# Reshaping a nanobody against a pyridoxamine 5'-phosphate oxidase family protein

The target was a pyridoxamine 5'-phosphate oxidase family protein from Flavobacteriales, possibly just one domain of it.

Target sequence: MKLTAEIKDSLSTSVLCWLATSSAENIPNVSPKEIFSYFENDSIIVANIASPQTVRNIKQNKNVCISFIDILKQKGFQLKGTAEVIEKSSSEFSKMENILTS

Starting nanobody: QVQLQESGGGLVQAGGSLRLSCAASGNTSDIRQMGWYRQAPGKEREFVAGINRKGRTSYADSVKGRFTISRDNAKNTVYLQMNSLKPEDTAVYYCAVVGLVNRVYYELEIYWGQGTQVTVSS

A model of the two together, with the target as the first chain:
């Protein structure tokens, strides 16, 4: 999946995004996220704070959906894809953290 | 919690320019997005332009290329530079601000200014 300029712009102006996951038994979960950014042309990085069900679901079922909206423009997107959890012990963690904090 | 003060409206001939300002005060650390809407007589209020804390902008198609939104972070002020004005730009322009006012429940609030009249004569 490639992120278009329009999608990147909408993501950049959105205040919150909502990350939908589901368990192996297809029980859905949706949680709001405040800290997120696009990465390259095909990925979104999301900080997961205090949402353990999100992590449990992704480890069982990598299929996710993310929704976000530019509130003033009233324009938003829904993106479907697969997710991977990057743990604090991972060598990639600090790189992802730097992207979210810059 | 956020108070907005608009200025810069007025009467201008078609082809002319105006610059609107909106200064925010109060709980300004809550602000995530600032922008402008407008409402012409007999029409619904419509989005014009928005800008976030990092300076990323968005525009309605009808104003793209003619209007420029910008902000002064030190003054918590958003500006709308309106060039090449047309009679159809005649409207009351409202400053609008999105605040994230509660992180426990992720509560978003939109604050509105009182509006400033822009009239473009042909």
């Amino acid at each position: 999946m490639k992120l278009t300029a329009e999608i990147k712009d909408s993501l950049s102006t959105s205040v919150l995004c909502w990350l939908a996951t589901s368990s192996a038994e297809n029980i859905p979960n949706v949680s709001p996220k405040e800290i997120f950014s696009y990465f390259e042309n095909d990925s979104i990085i999301v900080a997961n704070i205090a949402s353990p069900q999100t992590v449990r679901n992704i480890k069982q079922n990598k299929n996710v959906c993310i929704s976000f909206i530019d509130i003033l423009k009233q324009k938003g997107f829904q993106l479907k894809g697969t997710a991977e959890v990057i743990e604090k012990s991972s060598s990639e963690f600090s790189k992802m953290e730097n992207i979210l904090t810059s | 919690q956020v108070q907005l003060q608009e200025s810069g409206g007025g009467l201008v001939q078609a082809g002319g320019s105006l610059r609107l300002s909106c200064a925010a005060s109060g709980n300004t650390s809550d602000i995530r997005q600032m922008g402008w809407y407008r409402q012409a007589p007999g029409k619904e209020r419509e989005f014009v332009a928005g800008i976030n804390r990092k300076g990323r902008t968005s525009y309605a198609d009808s104003v793209k290329g003619r209007f420029t939104i910008s902000r002064d972070n030190a003054k918590n002020t958003v500006y709308l530079q309106m060039n090449s004005l047309k009679p159809e730009d005649t409207a009351v322009y409202y400053c609008a601000v999105v605040g994230l006012v509660n992180r426990v429940y992720y509560e978003l609030e939109i604050y509105w200014g009182q509006g400033t009249q822009v009239t473009v004569s042909s």

The site combined a hydrophobic patch (Val15, Leu16, Pro32, Ile71 and Leu72) with a polar rim that included Ser12, Thr13, Glu34, Asp70, Lys73 and Gln74. The nanobody's CDR3 covered much of the patch, while Gln33 in CDR1 and the framework's Tyr37 and Phe47 gathered around the target's Leu72.

All structures and binding outcomes here came from a predictive model, not from experiment. Numbering runs sequentially along each chain, without an antibody scheme. Every replacement was made in the nanobody, and each mutant was compared with the parent sequence, the best design up to that point.

## Asn102→Asp/Arg103→Tyr

The CDR3 mutant Asn102→Asp/Arg103→Tyr ranked level with the parent sequence and was not kept. Position 102 had no stable contact either way. Tyr103 only grazed the target's Glu34, where arginine had formed a salt bridge, suggesting that this ion pair was dispensable.

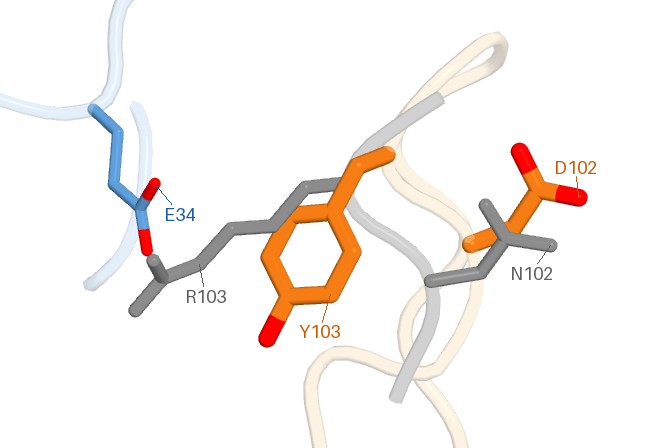
Arg103→Tyr and Asn102→Asp near the target's Glu34, with old side chains gray, new ones orange and target residues blue. Throughout, dashed lines are the polar contacts of just the one model drawn; the description keeps to bonds found in a majority of the models.

## Gly35→Trp/Tyr106→Trp

Gly35→Trp/Tyr106→Trp was predicted to destabilize the complex severely. No reliable pose emerged, so the new contacts could not be read. Gly35 in CDR1 had sat just within reach of the target's Leu72, possibly leaving no room for an indole. Tyr106 in CDR3 had rested on the target's Leu16 and Pro32.

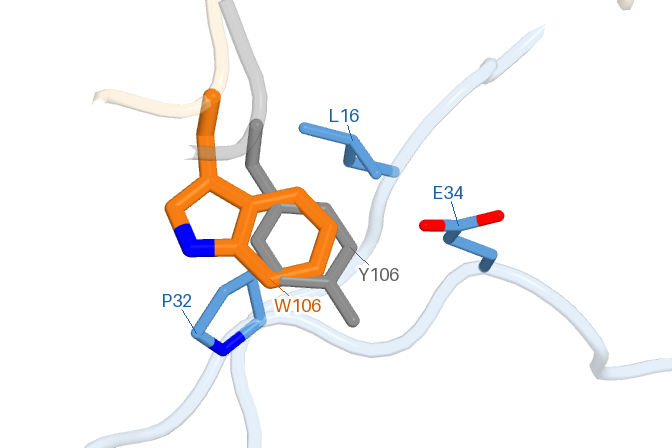
Tyr106→Trp with the target's Leu16, Pro32 and Glu34.

## Arg56→Ser/Ser58→Glu/Ala96→Leu/Leu108→Glu

The mutant Arg56→Ser/Ser58→Glu/Ala96→Leu/Leu108→Glu ranked far lower, and its placement on the target was uncertain. In CDR2, Ser58 had hydrogen-bonded to the target's Asp70; in CDR3, Leu108 had covered the target's Val15, Leu16 and Ile71. A carboxylate would plausibly suit neither setting, though no single replacement could be blamed.

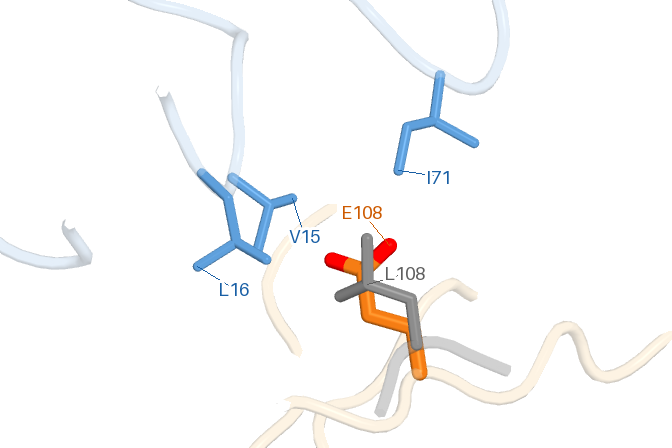
Leu108→Glu, overlaid on the parent's pose, with the target's Val15, Leu16 and Ile71.

## Gly35→Ala/Arg56→Val

Predicted affinity decreased with Gly35→Ala/Arg56→Val. Val56 still touched the target's Ser12 but gave up arginine's salt bridge to Asp9. Ala35 only brushed the target's Leu72, yet Gln33 and Phe47 lost contacts with that leucine, hinting that even a methyl group disturbed the fit.

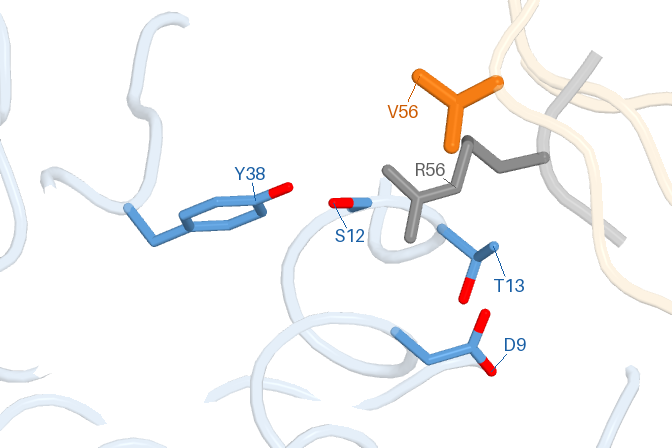
Arg56→Val with the target's Asp9, Ser12, Thr13 and Tyr38.

## Ala96→Leu/Leu108→Tyr

Ala96→Leu/Leu108→Tyr was predicted to diminish binding sharply. Leu96, at the base of CDR3, pressed on the target's Leu72, which alanine had scarcely reached, and Tyr108 retained leucine's hydrophobic partners. Elsewhere, some contacts were exchanged for others. The added bulk may have shifted the nanobody, but the contacts did not explain so large a drop.

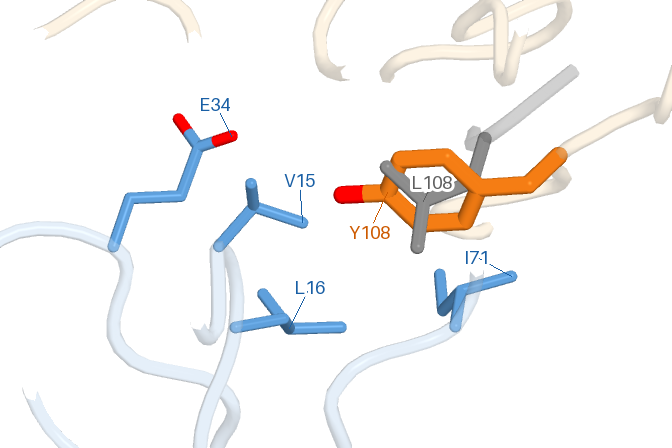
Leu108→Tyr with the target's Val15, Leu16, Glu34 and Ile71.

## Arg56→Thr/Tyr59→His

In CDR2, Arg56→Thr/Tyr59→His left predicted affinity essentially unchanged, and the parent sequence stayed. Thr56 lay against the target's Thr13, dropping the links to Asp9 and Ser12, while His59 lost the main-chain hydrogen bond to the target's Lys73. None seemed essential, which cast further suspicion on Ala35 in the earlier mutant.

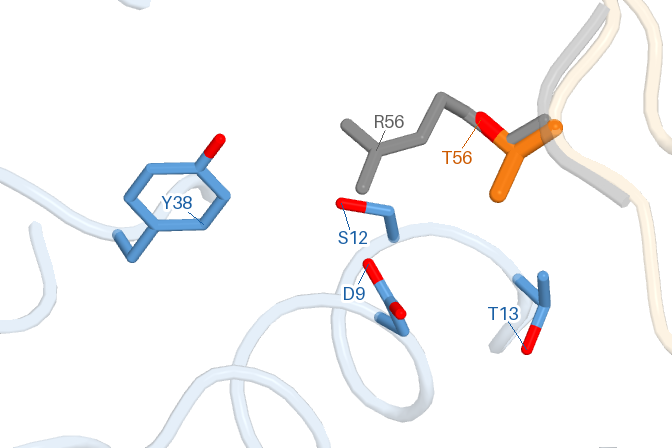
Arg56→Thr with the target's Asp9, Ser12, Thr13 and Tyr38.

## Lys54→His/Leu100→Ile

Lys54→His/Leu100→Ile ranked lower. In CDR2, His54 lost lysine's marginal contact with the target's Ser102. In CDR3, Ile100 leaned on the target's Val15, whereas leucine had lain against Glu34. Branching nearer the backbone may have fitted less well, although the two replacements were not separated.

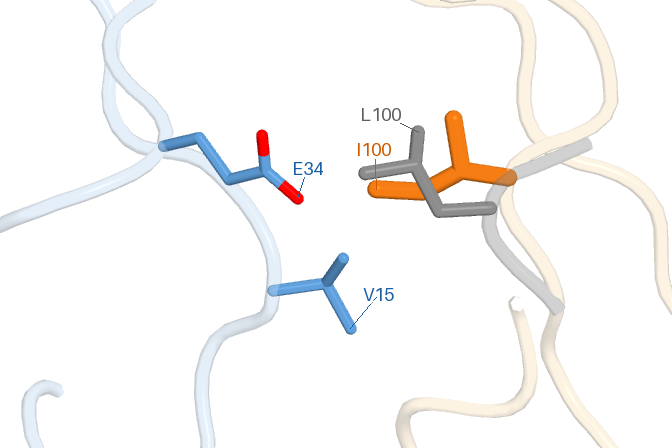
Leu100→Ile with the target's Val15 and Glu34.

## Tyr59→Trp/Tyr106→Val

Tyr59→Trp/Tyr106→Val made no appreciable difference to predicted binding and was set aside. Trp59 lost the main-chain bond to the target's Lys73, and some CDR3 packing loosened. Val106 still reached the target's Leu16 and Pro32, so an aromatic ring appeared unnecessary there.

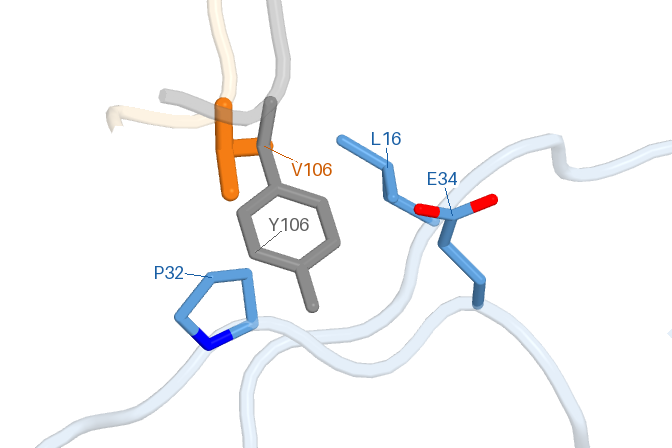
Tyr106→Val with the target's Leu16, Pro32 and Glu34.

## Arg56→Asp/Ser58→Tyr/Ala96→Leu/Leu108→Thr

With Arg56→Asp/Ser58→Tyr/Ala96→Leu/Leu108→Thr, predicted affinity fell steeply. The model found no dependable docking arrangement. Asp56 could have repelled the target's Asp9, Tyr58 could have crowded its Asp70, and Thr108 offered less hydrophobic surface. Every mutant carrying Leu96 had fared badly, but always with position 108 changed too.

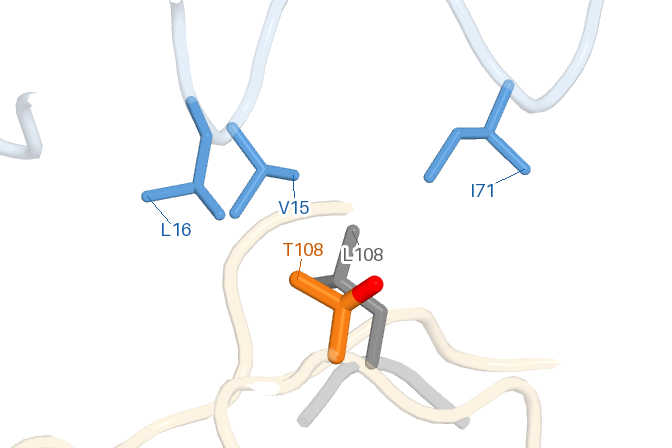
Leu108→Thr with the target's Val15, Leu16 and Ile71.

## Tyr106→Trp/Ile110→Tyr

The CDR3 pair Tyr106→Trp/Ile110→Tyr was predicted to destabilize the complex. Trp106 kept tyrosine's partners, and Tyr110 extended from the target's Ile71 to Leu72. However, Tyr37 lost its hydrogen bond to the target's Gln74, perhaps through crowding. Since Trp106 allowed a defined pose here, Trp35 looked the likelier cause of the earlier collapse.

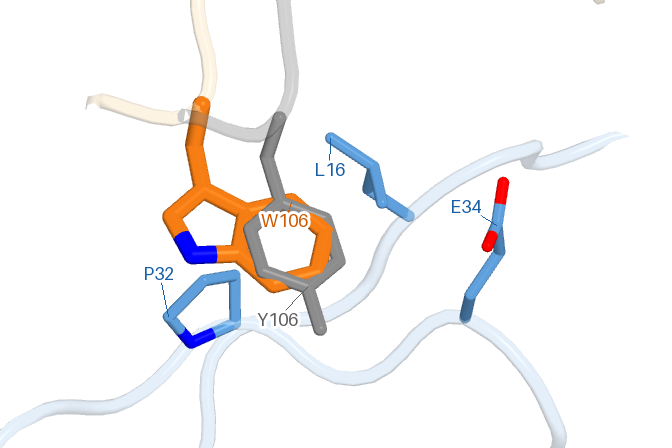
Tyr106→Trp with the target's Leu16, Pro32 and Glu34.

## Arg103→Leu/Val104→Pro/Tyr105→His/Tyr106→Gly

Arg103→Leu/Val104→Pro/Tyr105→His/Tyr106→Gly was predicted to boost binding and became the parent sequence. Leu103 lay against the target's Glu34 without a salt bridge. Pro104 and His105 came to skim the target's Pro32, while Gly106 only lightly touched its Leu16, Trp18 and Pro32. Such faint contacts did not account for the gain; proline and glycine may have favored a better CDR3 turn.

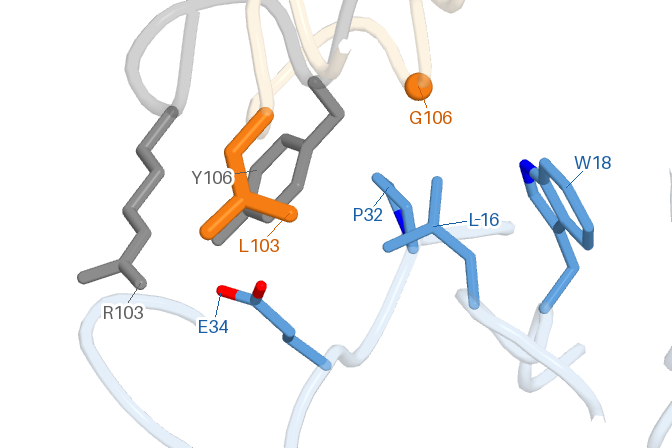
Tyr106→Gly and Arg103→Leu with the target's Leu16, Trp18, Pro32 and Glu34.

## Asp30→Ser/Gly99→Leu

Asp30→Ser/Gly99→Leu ranked higher and was carried forward. Neither position, in CDR1 and CDR3 respectively, held a lasting target contact before or after. The only new feature, the nanobody's Lys64 approaching the target's Lys73, should have been repulsive, so the contacts left this result unexplained.

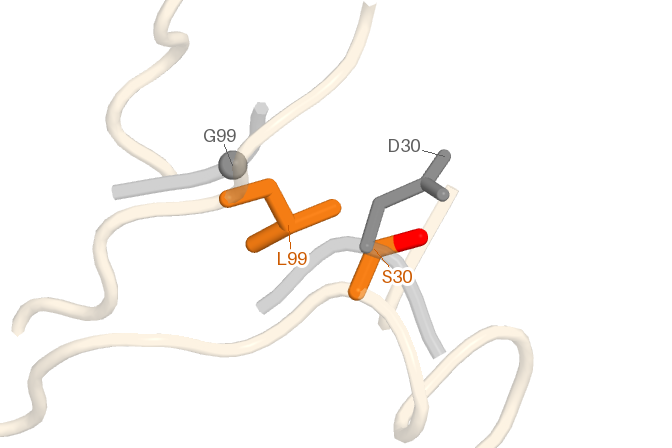
Asp30→Ser and Gly99→Leu, with no target residue near enough to be drawn.

## Gln33→Val/Arg56→Glu

Gln33→Val/Arg56→Glu was predicted to diminish binding greatly. Val33 touched the target's Val15 and Leu72 but could not reproduce glutamine's hydrogen bonds to Asp70 and the Leu72 backbone. The bonds from Ser58 to the target's Asp70 and from Tyr37 to its Gln74 also vanished, as did a salt bridge that Arg53 had by then formed with its Glu34. Glu56 kept its contact with the target's Ser12. Glutamine had probably anchored a polar network, though the charge reversal may have contributed.

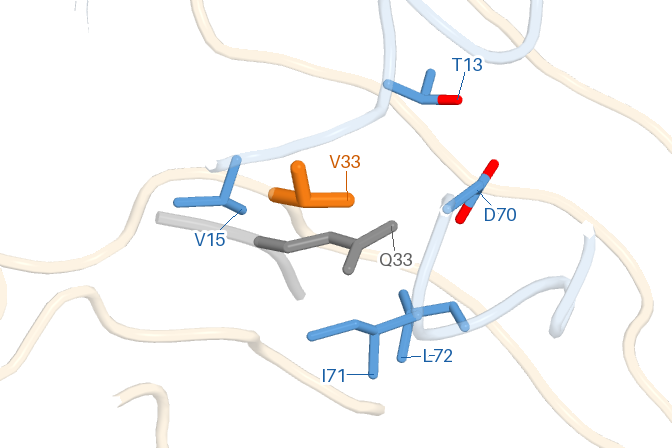
Gln33→Val with the target's Thr13, Val15, Asp70, Ile71 and Leu72.

## Asn52→Val/Ala96→Pro

Predicted affinity increased with Asn52→Val/Ala96→Pro, which became the parent sequence. In CDR2, Val52 traded a hydrogen bond to the backbone of the target's Ser12 for packing against Thr13. Pro96 settled onto the target's Leu72, while Ile110 left its Ile71. Leu96 had reached Leu72 too, so proline's compactness may have mattered, but either replacement could have supplied the gain.

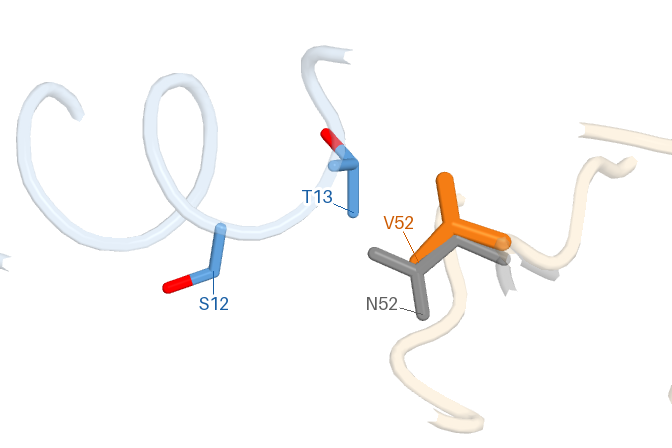
Asn52→Val with the target's Ser12 and Thr13.

## Arg32→Ser/Leu100→Phe

Arg32→Ser/Leu100→Phe ranked much lower. In CDR1, Ser32 still touched the target's Val15 but lost the salt bridge to Glu34, as did Arg53. Phe100 lay on the target's Val15 and Leu16, where leucine had spanned Leu16 and Glu34. Abandoning that glutamate was a likely cause.

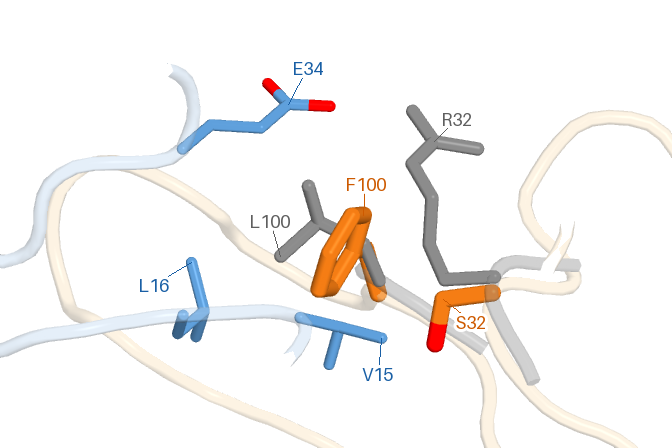
Leu100→Phe and Arg32→Ser with the target's Val15, Leu16 and Glu34.

## Ser58→Asp/Leu103→Met/His105→Pro/Gly106→Ser

Ser58→Asp/Leu103→Met/His105→Pro/Gly106→Ser was predicted to destabilize the complex markedly. Asp58 paired with the target's Lys73 but put a negative charge beside Asp70, serine's former partner. Met103 drifted off the target, and Pro105 remained peripheral. Ser106 touched the target's Leu16 and hydrogen-bonded to its Glu34, yet Arg32 and Arg53 both lost their salt bridges to that glutamate. The new contacts apparently could not compensate.

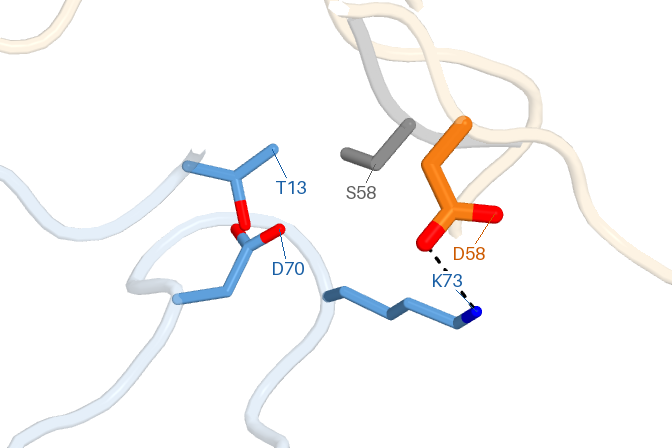
Ser58→Asp with the target's Thr13, Asp70 and Lys73.

## What the target wants from a binder

The best design carried Asp30→Ser/Asn52→Val/Ala96→Pro/Gly99→Leu/Arg103→Leu/Val104→Pro/Tyr105→His/Tyr106→Gly. It ranked far higher than the starting nanobody, with a confidently predicted interface.

Final sequence: QVQLQESGGGLVQAGGSLRLSCAASGNTSSIRQMGWYRQAPGKEREFVAGIVRKGRTSYADSVKGRFTISRDNAKNTVYLQMNSLKPEDTAVYYCPVVLLVNLPHGELEIYWGQGTQVTVSS

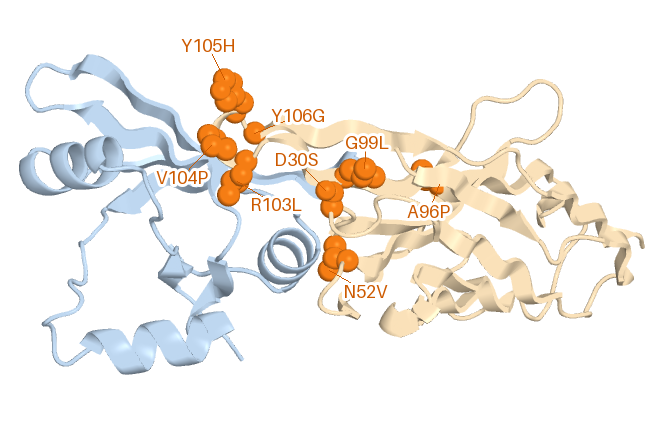
The final complex, with the target pale blue, the nanobody pale orange and side chains that differ from the start as orange spheres.

The predictions favored a close hydrophobic fit around the target's Leu72, supplied by Gln33, Tyr37, Phe47, Pro96 and Val98, with Leu100 and Leu108 covering its Leu16 and Ile71. At the rim, they favored neutral hydrogen-bond donors, Gln33 and Ser58, facing the target's Asp70, and positive charge from Arg32 and Arg53 facing its Glu34. Val52 suited the target's Thr13, while positions 56, 59, 103 and 106 tolerated varied side chains.

The models argued against any side chain at position 35, large ones at 96 or 110, acids at 56 or 58, and replacing Arg32, Gln33, Leu100 or Leu108. Because replacements always came in groups, these preferences remained inferences.